Engineer: The target is proteasome assembly chaperone 2 from Ustilaginales, possibly a single domain of it: MTETPFFIPIDESKATPSLQGTTLIIPAVSIGSVPQLAVDLLLHHAELKLVKVGRLDPSFCFPFVGPCDTCSDQKDLTTALEVFSNGSLTVIQQRSPVYKSHEITYISRLLSWISSFNFSETLWLTSIDAAARTDAEFSTPLLSLFPPNSSPPSTPLLKSLLTSFPLFNPPSDPQESHKNTYHVPYIPASLLTRNLFHHAKNTNIAALLYFAAEGDTRQDAHILSNLTLHLLSSSSSSSSSSTTLQTQKHFEGWNTPLLKEPPSWAALFGRPPTASLYA

The starting minibinder is: DEPEELLEEALEEYPHFLLWILVYLSRHVKVSKKFKKKLKKFIEKYAKKYPEVSDEIAEYYLKELSKVKVKS

The two are predicted to dock like this:
């Protein structure tokens, strides 16, 4: 029995760049589209030189077509699940959510695909509703989540993630008699993420969680994108205790430089304050 | 009125743009009550093209449509 391929390369002629052993970044469709906007900034980042290499099976997602910021032909379009690479970094861009009825099958296919390319480490980006933030979480806008019962991460990016951000550990219900039996904490309005981590045992997958609200989330996207760039830089330069502390303090201050924004954002958000900033 | 007719024609020809258009309208444009009703009917018709997920598509796109504001 032949299944539809989960990964569909853009060119079948052997020109497909190897994804083997690269770092993988996946944005969850989540509140404010913050992970999607953060990936837009990464894809538009001139120094990364990410190019489209293919798609994942878009039949799992609500149908989507939109403008392509990374295409040379303005008539070219983007679809729901596209894969980009530069040979050391692989980035998925997802534009529409997975159907709830297809989530478990999608997670199975995604984890199998991740295993088949032996990605060295995988960073899952998601936002969660800031309105669900507890008082204990108020001062920590960015949190990390690791698979339950996993060994400490051995790979550079995930080691830096663990040391730079507090673990997402929401308070248990006081009536919960089984609080030590849950392996993955409840994540408000993020059922796909929780279901993923229930199945991510023995993987090098971890999540970075951003508290966000609906609305114009461009600043949130800049923060998350710059954070991701700093984690990638830390992984390539080797881990250091002093570097980790500096990264944590930088992001706690929310003083993140603005990145070049893709043209499609003007259609989504209106004109940025562009001319006065660059005069 | 004429821009709304052009959007209707574009959606009939390229229905997969529906989600992009709903997001764009919700952010930038107030529409006529008549057009919002037409979009609702289009969403319900569009969802039937995917019988295994028809209820999910309708629910998701109608939620996005609810964010689209009507001219007062």
């Amino acid at each position: 029995m032949t299944e539809t391929p989960f990964f569909i390369p853009i060119d079948e002629s052997k020109a497909t760049p190897s994804l083997q052993g690269t770092t993988l970044i996946i944005p969850a469709v989540s509140i404010g589209s913050v992970p999607q906007l953060a990936v837009d900034l990464l894809l538009h980042h001139a120094e990364l030189k990410l190019v489209k290499v293919g798609r994942l099976d878009p039949s799992f997602c609500f149908p989507f077509v939109g403008p392509c910021d990374t295409c040379s032909d303005q008539k070219d379009l983007t679809t729901a699940l596209e894969v980009f690479s530069n040979g050391s970094l692989t980035v998925i861009q997802q534009r529409s959510p997975v159907y709830k009825s297809h989530e478990i099958t999608y997670i199975s296919r995604l984890l199998s695909w991740i295993s088949s390319f032996n990605f060295s480490e995988t960073l899952w980006l998601t936002s969660i509703d800031a309105a669900a933030r507890t008082d204990a979480e108020f001062s920590t806008p960015l949190l990390s989540l690791f698979p339950p019962n996993s060994s400490p991460p051995s790979t550079p990016l995930l080691k830096s993630l663990l040391t730079s951000f507090p673990l997402f550990n929401p308070p248990s219900d006081p009536q919960e008699s089984h609080k030590n039996t849950y392996h993955v904490p409840y994540i408000p309005a993020s059922l796909l993420t929780r279901n993923l981590f229930h199945h991510a045992k023995n993987t090098n997958i971890a999540a970075l969680l951003y508290f966000a609200a609906e609305g114009d989330t461009r600043q949130d996207a800049h923060i998350l994108s710059n954070l991701t760039l700093h984690l990638l830089s830390s992984s390539s330069s080797s881990s250091s205790s002093s570097t980790t502390l500096q990264t944590q303090k930088h992001f706690e201050g929310w003083n993140t430089p603005l990145l070049k924004e893709p043209p499609s954002w003007a259609a989504l958000f209106g004109r940025p304050p562009t001319a006065s900033l660059y005069a | 009125d004429e821009p709304e007719e052009l959007l209707e024609e574009a959606l009939e020809e390229y229905p997969h743009f529906l989600l992009w258009i709903l997001v764009y309208l919700s952010r930038h444009v107030k529409v006529s009550k008549k057009f919002k009703k037409k979009l609702k009917k289009f969403i319900e018709k569009y969802a039937k093209k995917y019988p295994e997920v028809s209820d999910e598509i309708a629910e998701y796109y109608l939620k996005e449509l609810s964010k689209v504001k009507v001219k007062s």

Analyst: Every structure and binding outcome here is computed, not measured.

Engineer: W20, in the binder's second helix, rests against the target's F64, P67 and A267. Is the binder worse after W20→Y?

Analyst: No, it is predicted to bind better, and this variant becomes the running best. Tyrosine keeps F64 and P67 but gives up A267. The smaller ring may fit more comfortably against that target loop.

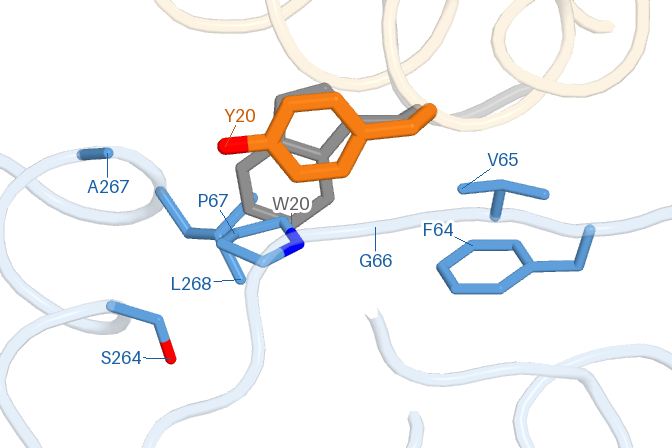
W20→Y near target F64, P67 and A267, with the old side chain gray, the new one orange and target residues blue. These views use one predicted model apiece and draw its polar contacts as dashes; the text follows the consensus of the predictions, so the two can differ.

Engineer: Binder F17, in the same helix, touches target V65 and L77, while Y46, in the third helix, touches P63. Are F17→Y and Y46→F together likely to hurt the interaction?

Analyst: No, they should help, and both carry forward. Y17 meets V65 and G66, and F46 stays on P63. One ring gains a hydroxyl and the other loses one, but neither mutation can be credited separately.

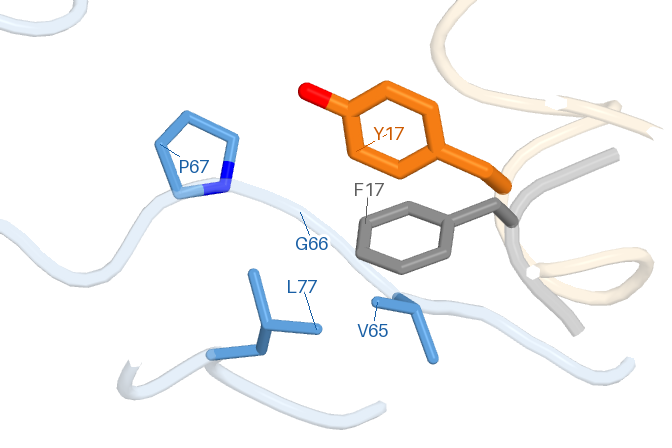
F17→Y beside target V65, G66 and L77.

Engineer: Were the binder to carry Y17→F and F46→I, changing those rings on target V65, G66 and P63, how would it fare?

Analyst: Likely on par with the running best, which stays. F17 trades G66 for L77, and I46 still reaches P63. Position 46 may need only a hydrophobic side chain, although the mutations could be offsetting each other.

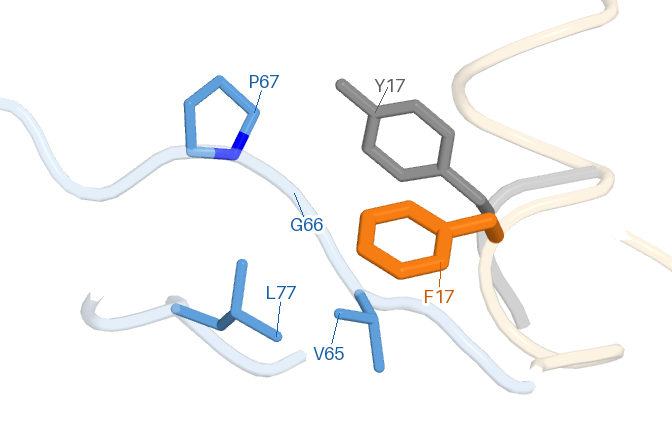
Y17→F beside target V65, G66 and L77.

Engineer: I57, in the binder's fourth helix, lies against target F62 and Y99. If we make I57→E, do we lose affinity?

Analyst: Yes, predicted affinity falls sharply, and no reliable bound arrangement emerges. Burying a charged carboxylate against those aromatic rings would probably cost hydration with little in return. I57 stays.

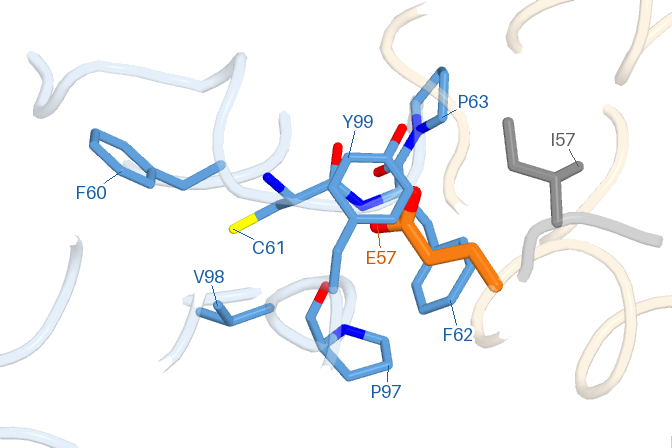
I57→E near target F62 and Y99, with the variant overlaid on the earlier design's pose.

Engineer: R27, in the binder's second helix, touches target F269. Is complex formation favored or disfavored by R27→L?

Analyst: Neither, in the predictions, so we keep R27. Leucine touches both L268 and F269, and binder Y24 also picks up L268. Arginine's aliphatic stem may already do enough here, and extra contacts need not mean a better design.

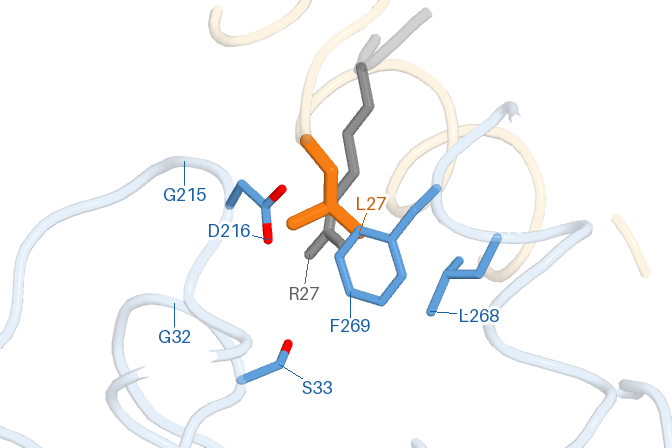
R27→L beside target L268 and F269.

Engineer: Y61, in the binder's fourth helix, leans on target F62 and hydrogen-bonds to the backbone of P63. Does Y61→L make a worse binder than the running best?

Analyst: Yes, much worse by prediction, with no dependable docking. Leucine is hydrophobic but has neither the ring nor the hydroxyl, and either loss could matter.

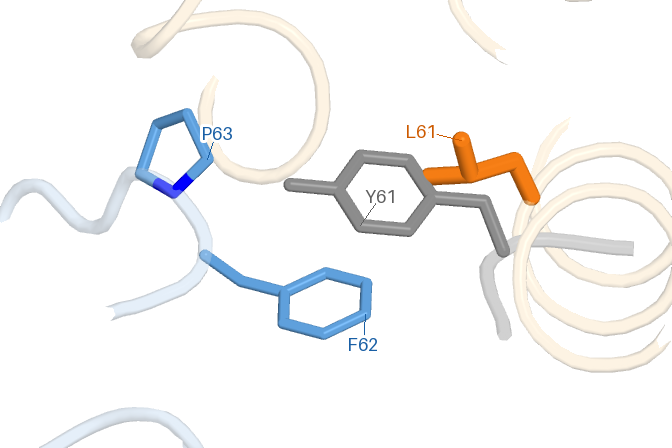
Y61→L beside target F62 and P63.

Engineer: H16, in the binder's second helix, touches target P63 and V65 and forms a backbone-to-backbone hydrogen bond with V65. Is H16→N likely to hurt?

Analyst: No, it should actually help, and N16 joins the running best. Asparagine preserves those interactions, while binder E56 loses contact with target F62. The contacts don't explain the gain, though a compact amide may fit more easily.

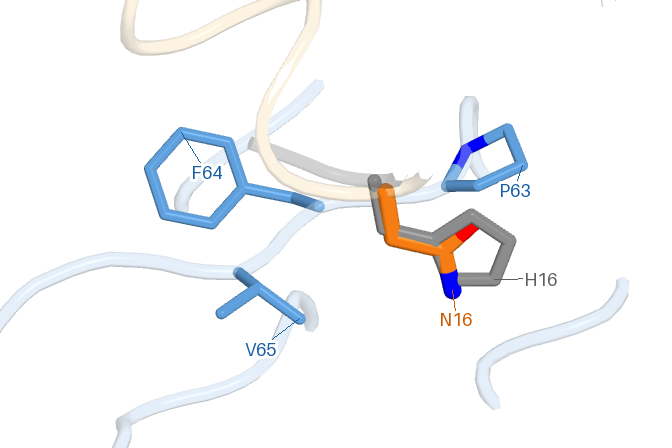
H16→N beside target P63, F64 and V65.

Engineer: Binder Y60, in the fourth helix, sits against target F62 and P97. How would a variant carrying Y60→P fare?

Analyst: Likely far worse than the running best, and its placement on the target is uncertain. Proline removes the aromatic surface and lacks the backbone NH a helix uses, so it may also distort the segment carrying I57 and Y61.

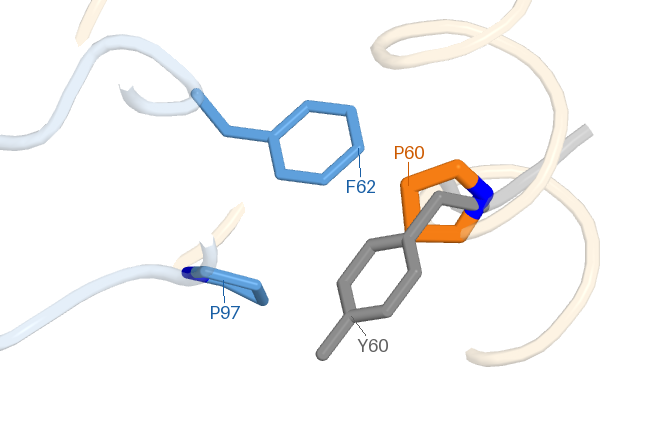
Y60→P near target F62 and P97, with the variant overlaid on the earlier design's pose.

Engineer: If we make Y61→M, replacing the binder's ring on target F62 and its hydrogen bond to P63, do we lose affinity?

Analyst: Yes, expected affinity drops steeply, with no trustworthy pose. Methionine is longer and more flexible than leucine, yet apparently cannot replace a flat ring tipped with a hydrogen-bond donor.

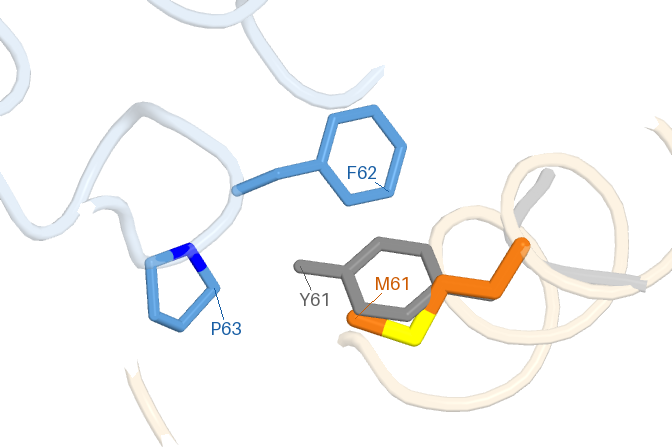
Y61→M near target F62 and P63, with the variant overlaid on the earlier design's pose.

Engineer: L19, in the binder's second helix, contacts target F64. Does L19→Y favor or disfavor the complex?

Analyst: It strongly disfavors it in the model, which finds no convincing way to dock. The space beside F64 may not accept a longer, rigid side chain with a polar tip. L19 stays.

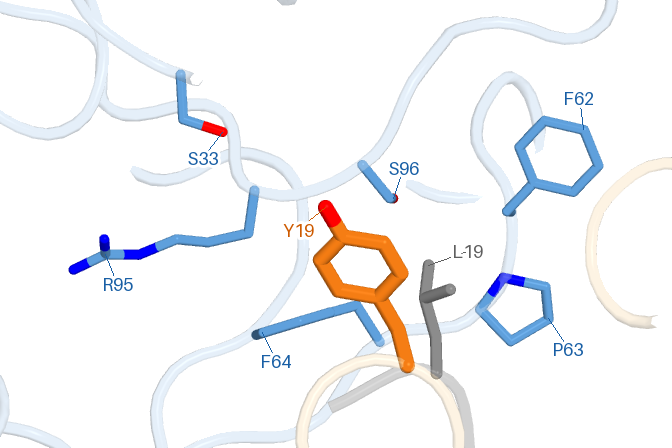
L19→Y near target F62, P63 and F64, with the variant overlaid on the earlier design's pose.

Engineer: Binder N16 touches target P63 and V65, with that backbone bond to V65. Is the binder worse after N16→G?

Analyst: Yes, it is predicted to bind far worse. The backbone bond survives, but the packing against P63 and V65 disappears. That suggests the side chain matters too, and glycine's flexibility may also loosen the helix.

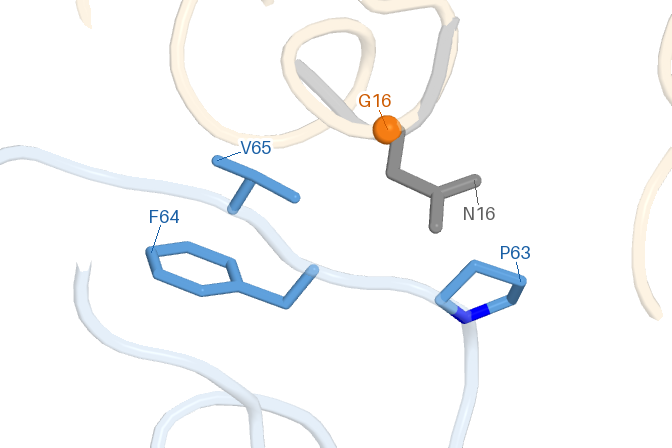
N16→G beside target P63, F64 and V65.

Engineer: In the running best, Y20 touches target F64, P67 and L268. Is Y20→E likely to harm the interaction?

Analyst: Yes, the predicted harm is large. Glutamate keeps only F64. Binder N16 also loses P63, and binder H28 loses its hydrogen bond to the target's F269 backbone. This nonpolar patch probably needs a ring to cover it and accommodates a charge poorly.

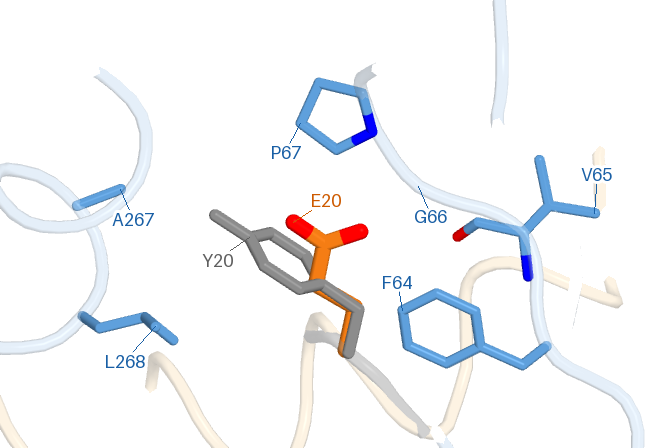
Y20→E near target F64, P67 and L268.

Engineer: Were the binder to carry Y61→R where tyrosine meets target F62 and the P63 backbone, how would it compare?

Analyst: Likely far below the running best, with no credible bound position. Arginine can donate hydrogen bonds, but its charge and flexibility probably suit this site poorly.

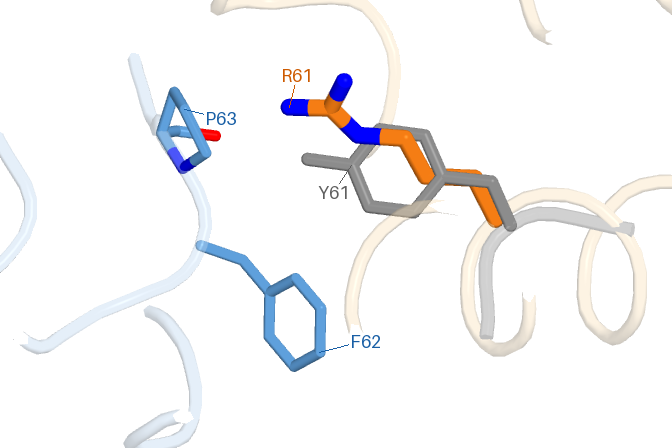
Y61→R near target F62 and P63, with the variant overlaid on the earlier design's pose.

Engineer: If we make Y61→T at that same site on target F62 and P63, is affinity lost?

Analyst: Yes, computed affinity falls a long way. Threonine makes no consistent contact with the target, and binder H28 stops packing against target L268. Its hydroxyl is presumably held too close to the helix to reach P63. Y61 stays.

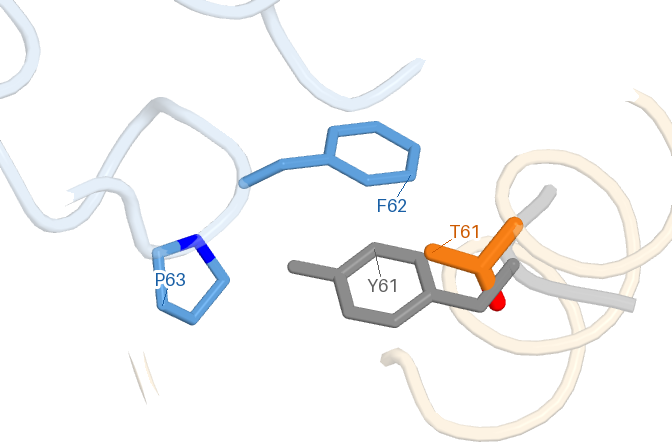
Y61→T beside target F62 and P63.

Engineer: Is complex formation favored or disfavored by L19→G, which removes the binder's side chain on target F64?

Analyst: Heavily disfavored, the predictions say. Glycine has no lasting contact with the target. It probably leaves a gap beside F64 and may weaken the helix too.

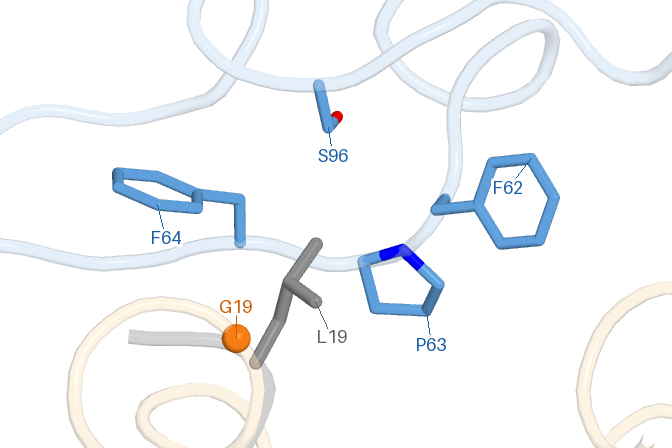
L19→G near target F62, P63 and F64.

Engineer: And with L19→A in place of that leucine on target F64, is the binder worse than the running best?

Analyst: Yes, far worse in the predictions. Alanine still touches F64, but binder Y24 loses A267, H28 loses its bond to the F269 backbone, and Y61 loses F62. Since alanine suits helices, the likelier problem is missing bulk, with leucine helping to seat the whole interface.

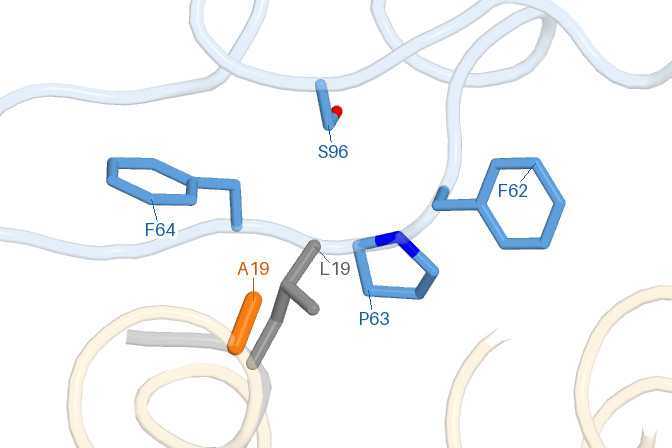
L19→A near target F62, P63 and F64.

Engineer: Which design is best overall?

Analyst: The one combining W20→Y, F17→Y, Y46→F and H16→N. It is predicted to bind far better than the start, with a confidently modelled interface: DEPEELLEEALEEYPNYLLYILVYLSRHVKVSKKFKKKLKKFIEKFAKKYPEVSDEIAEYYLKELSKVKVKS

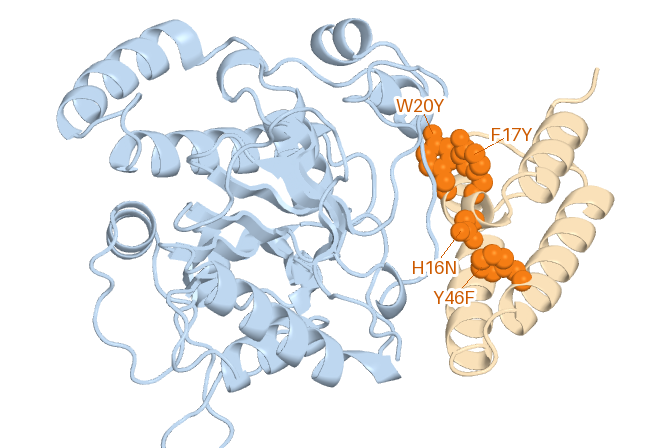
The final complex, with the target pale blue, the binder pale orange and side chains that differ from the start as orange spheres.

Engineer: What does this target want from a binder?

Analyst: The predictions favor close, mostly nonpolar packing along the target loop from F62 to P67, supported by hydrogen bonds to its backbone. On the binder, that means tyrosine at 61 for F62 and P63, a mid-sized hydrophobe like leucine at 19 for F64, and a ring at 20, preferably tyrosine over tryptophan. Asparagine is preferred at 16, and I57 and Y60 cover the patch formed by target F62, P97 and Y99.

Binder positions 17, 27 and 46 appear more tolerant, though 17 and 46 only change together here. Binder H28 bonds to the target backbone from A267 to F269, and E56 to K100 and S101, but neither is tested by mutation.

The predictions argue against glutamate at 20 or 57, proline at 60, glycine at 16, shrinking or enlarging L19, and replacing Y61 with a non-aromatic side chain.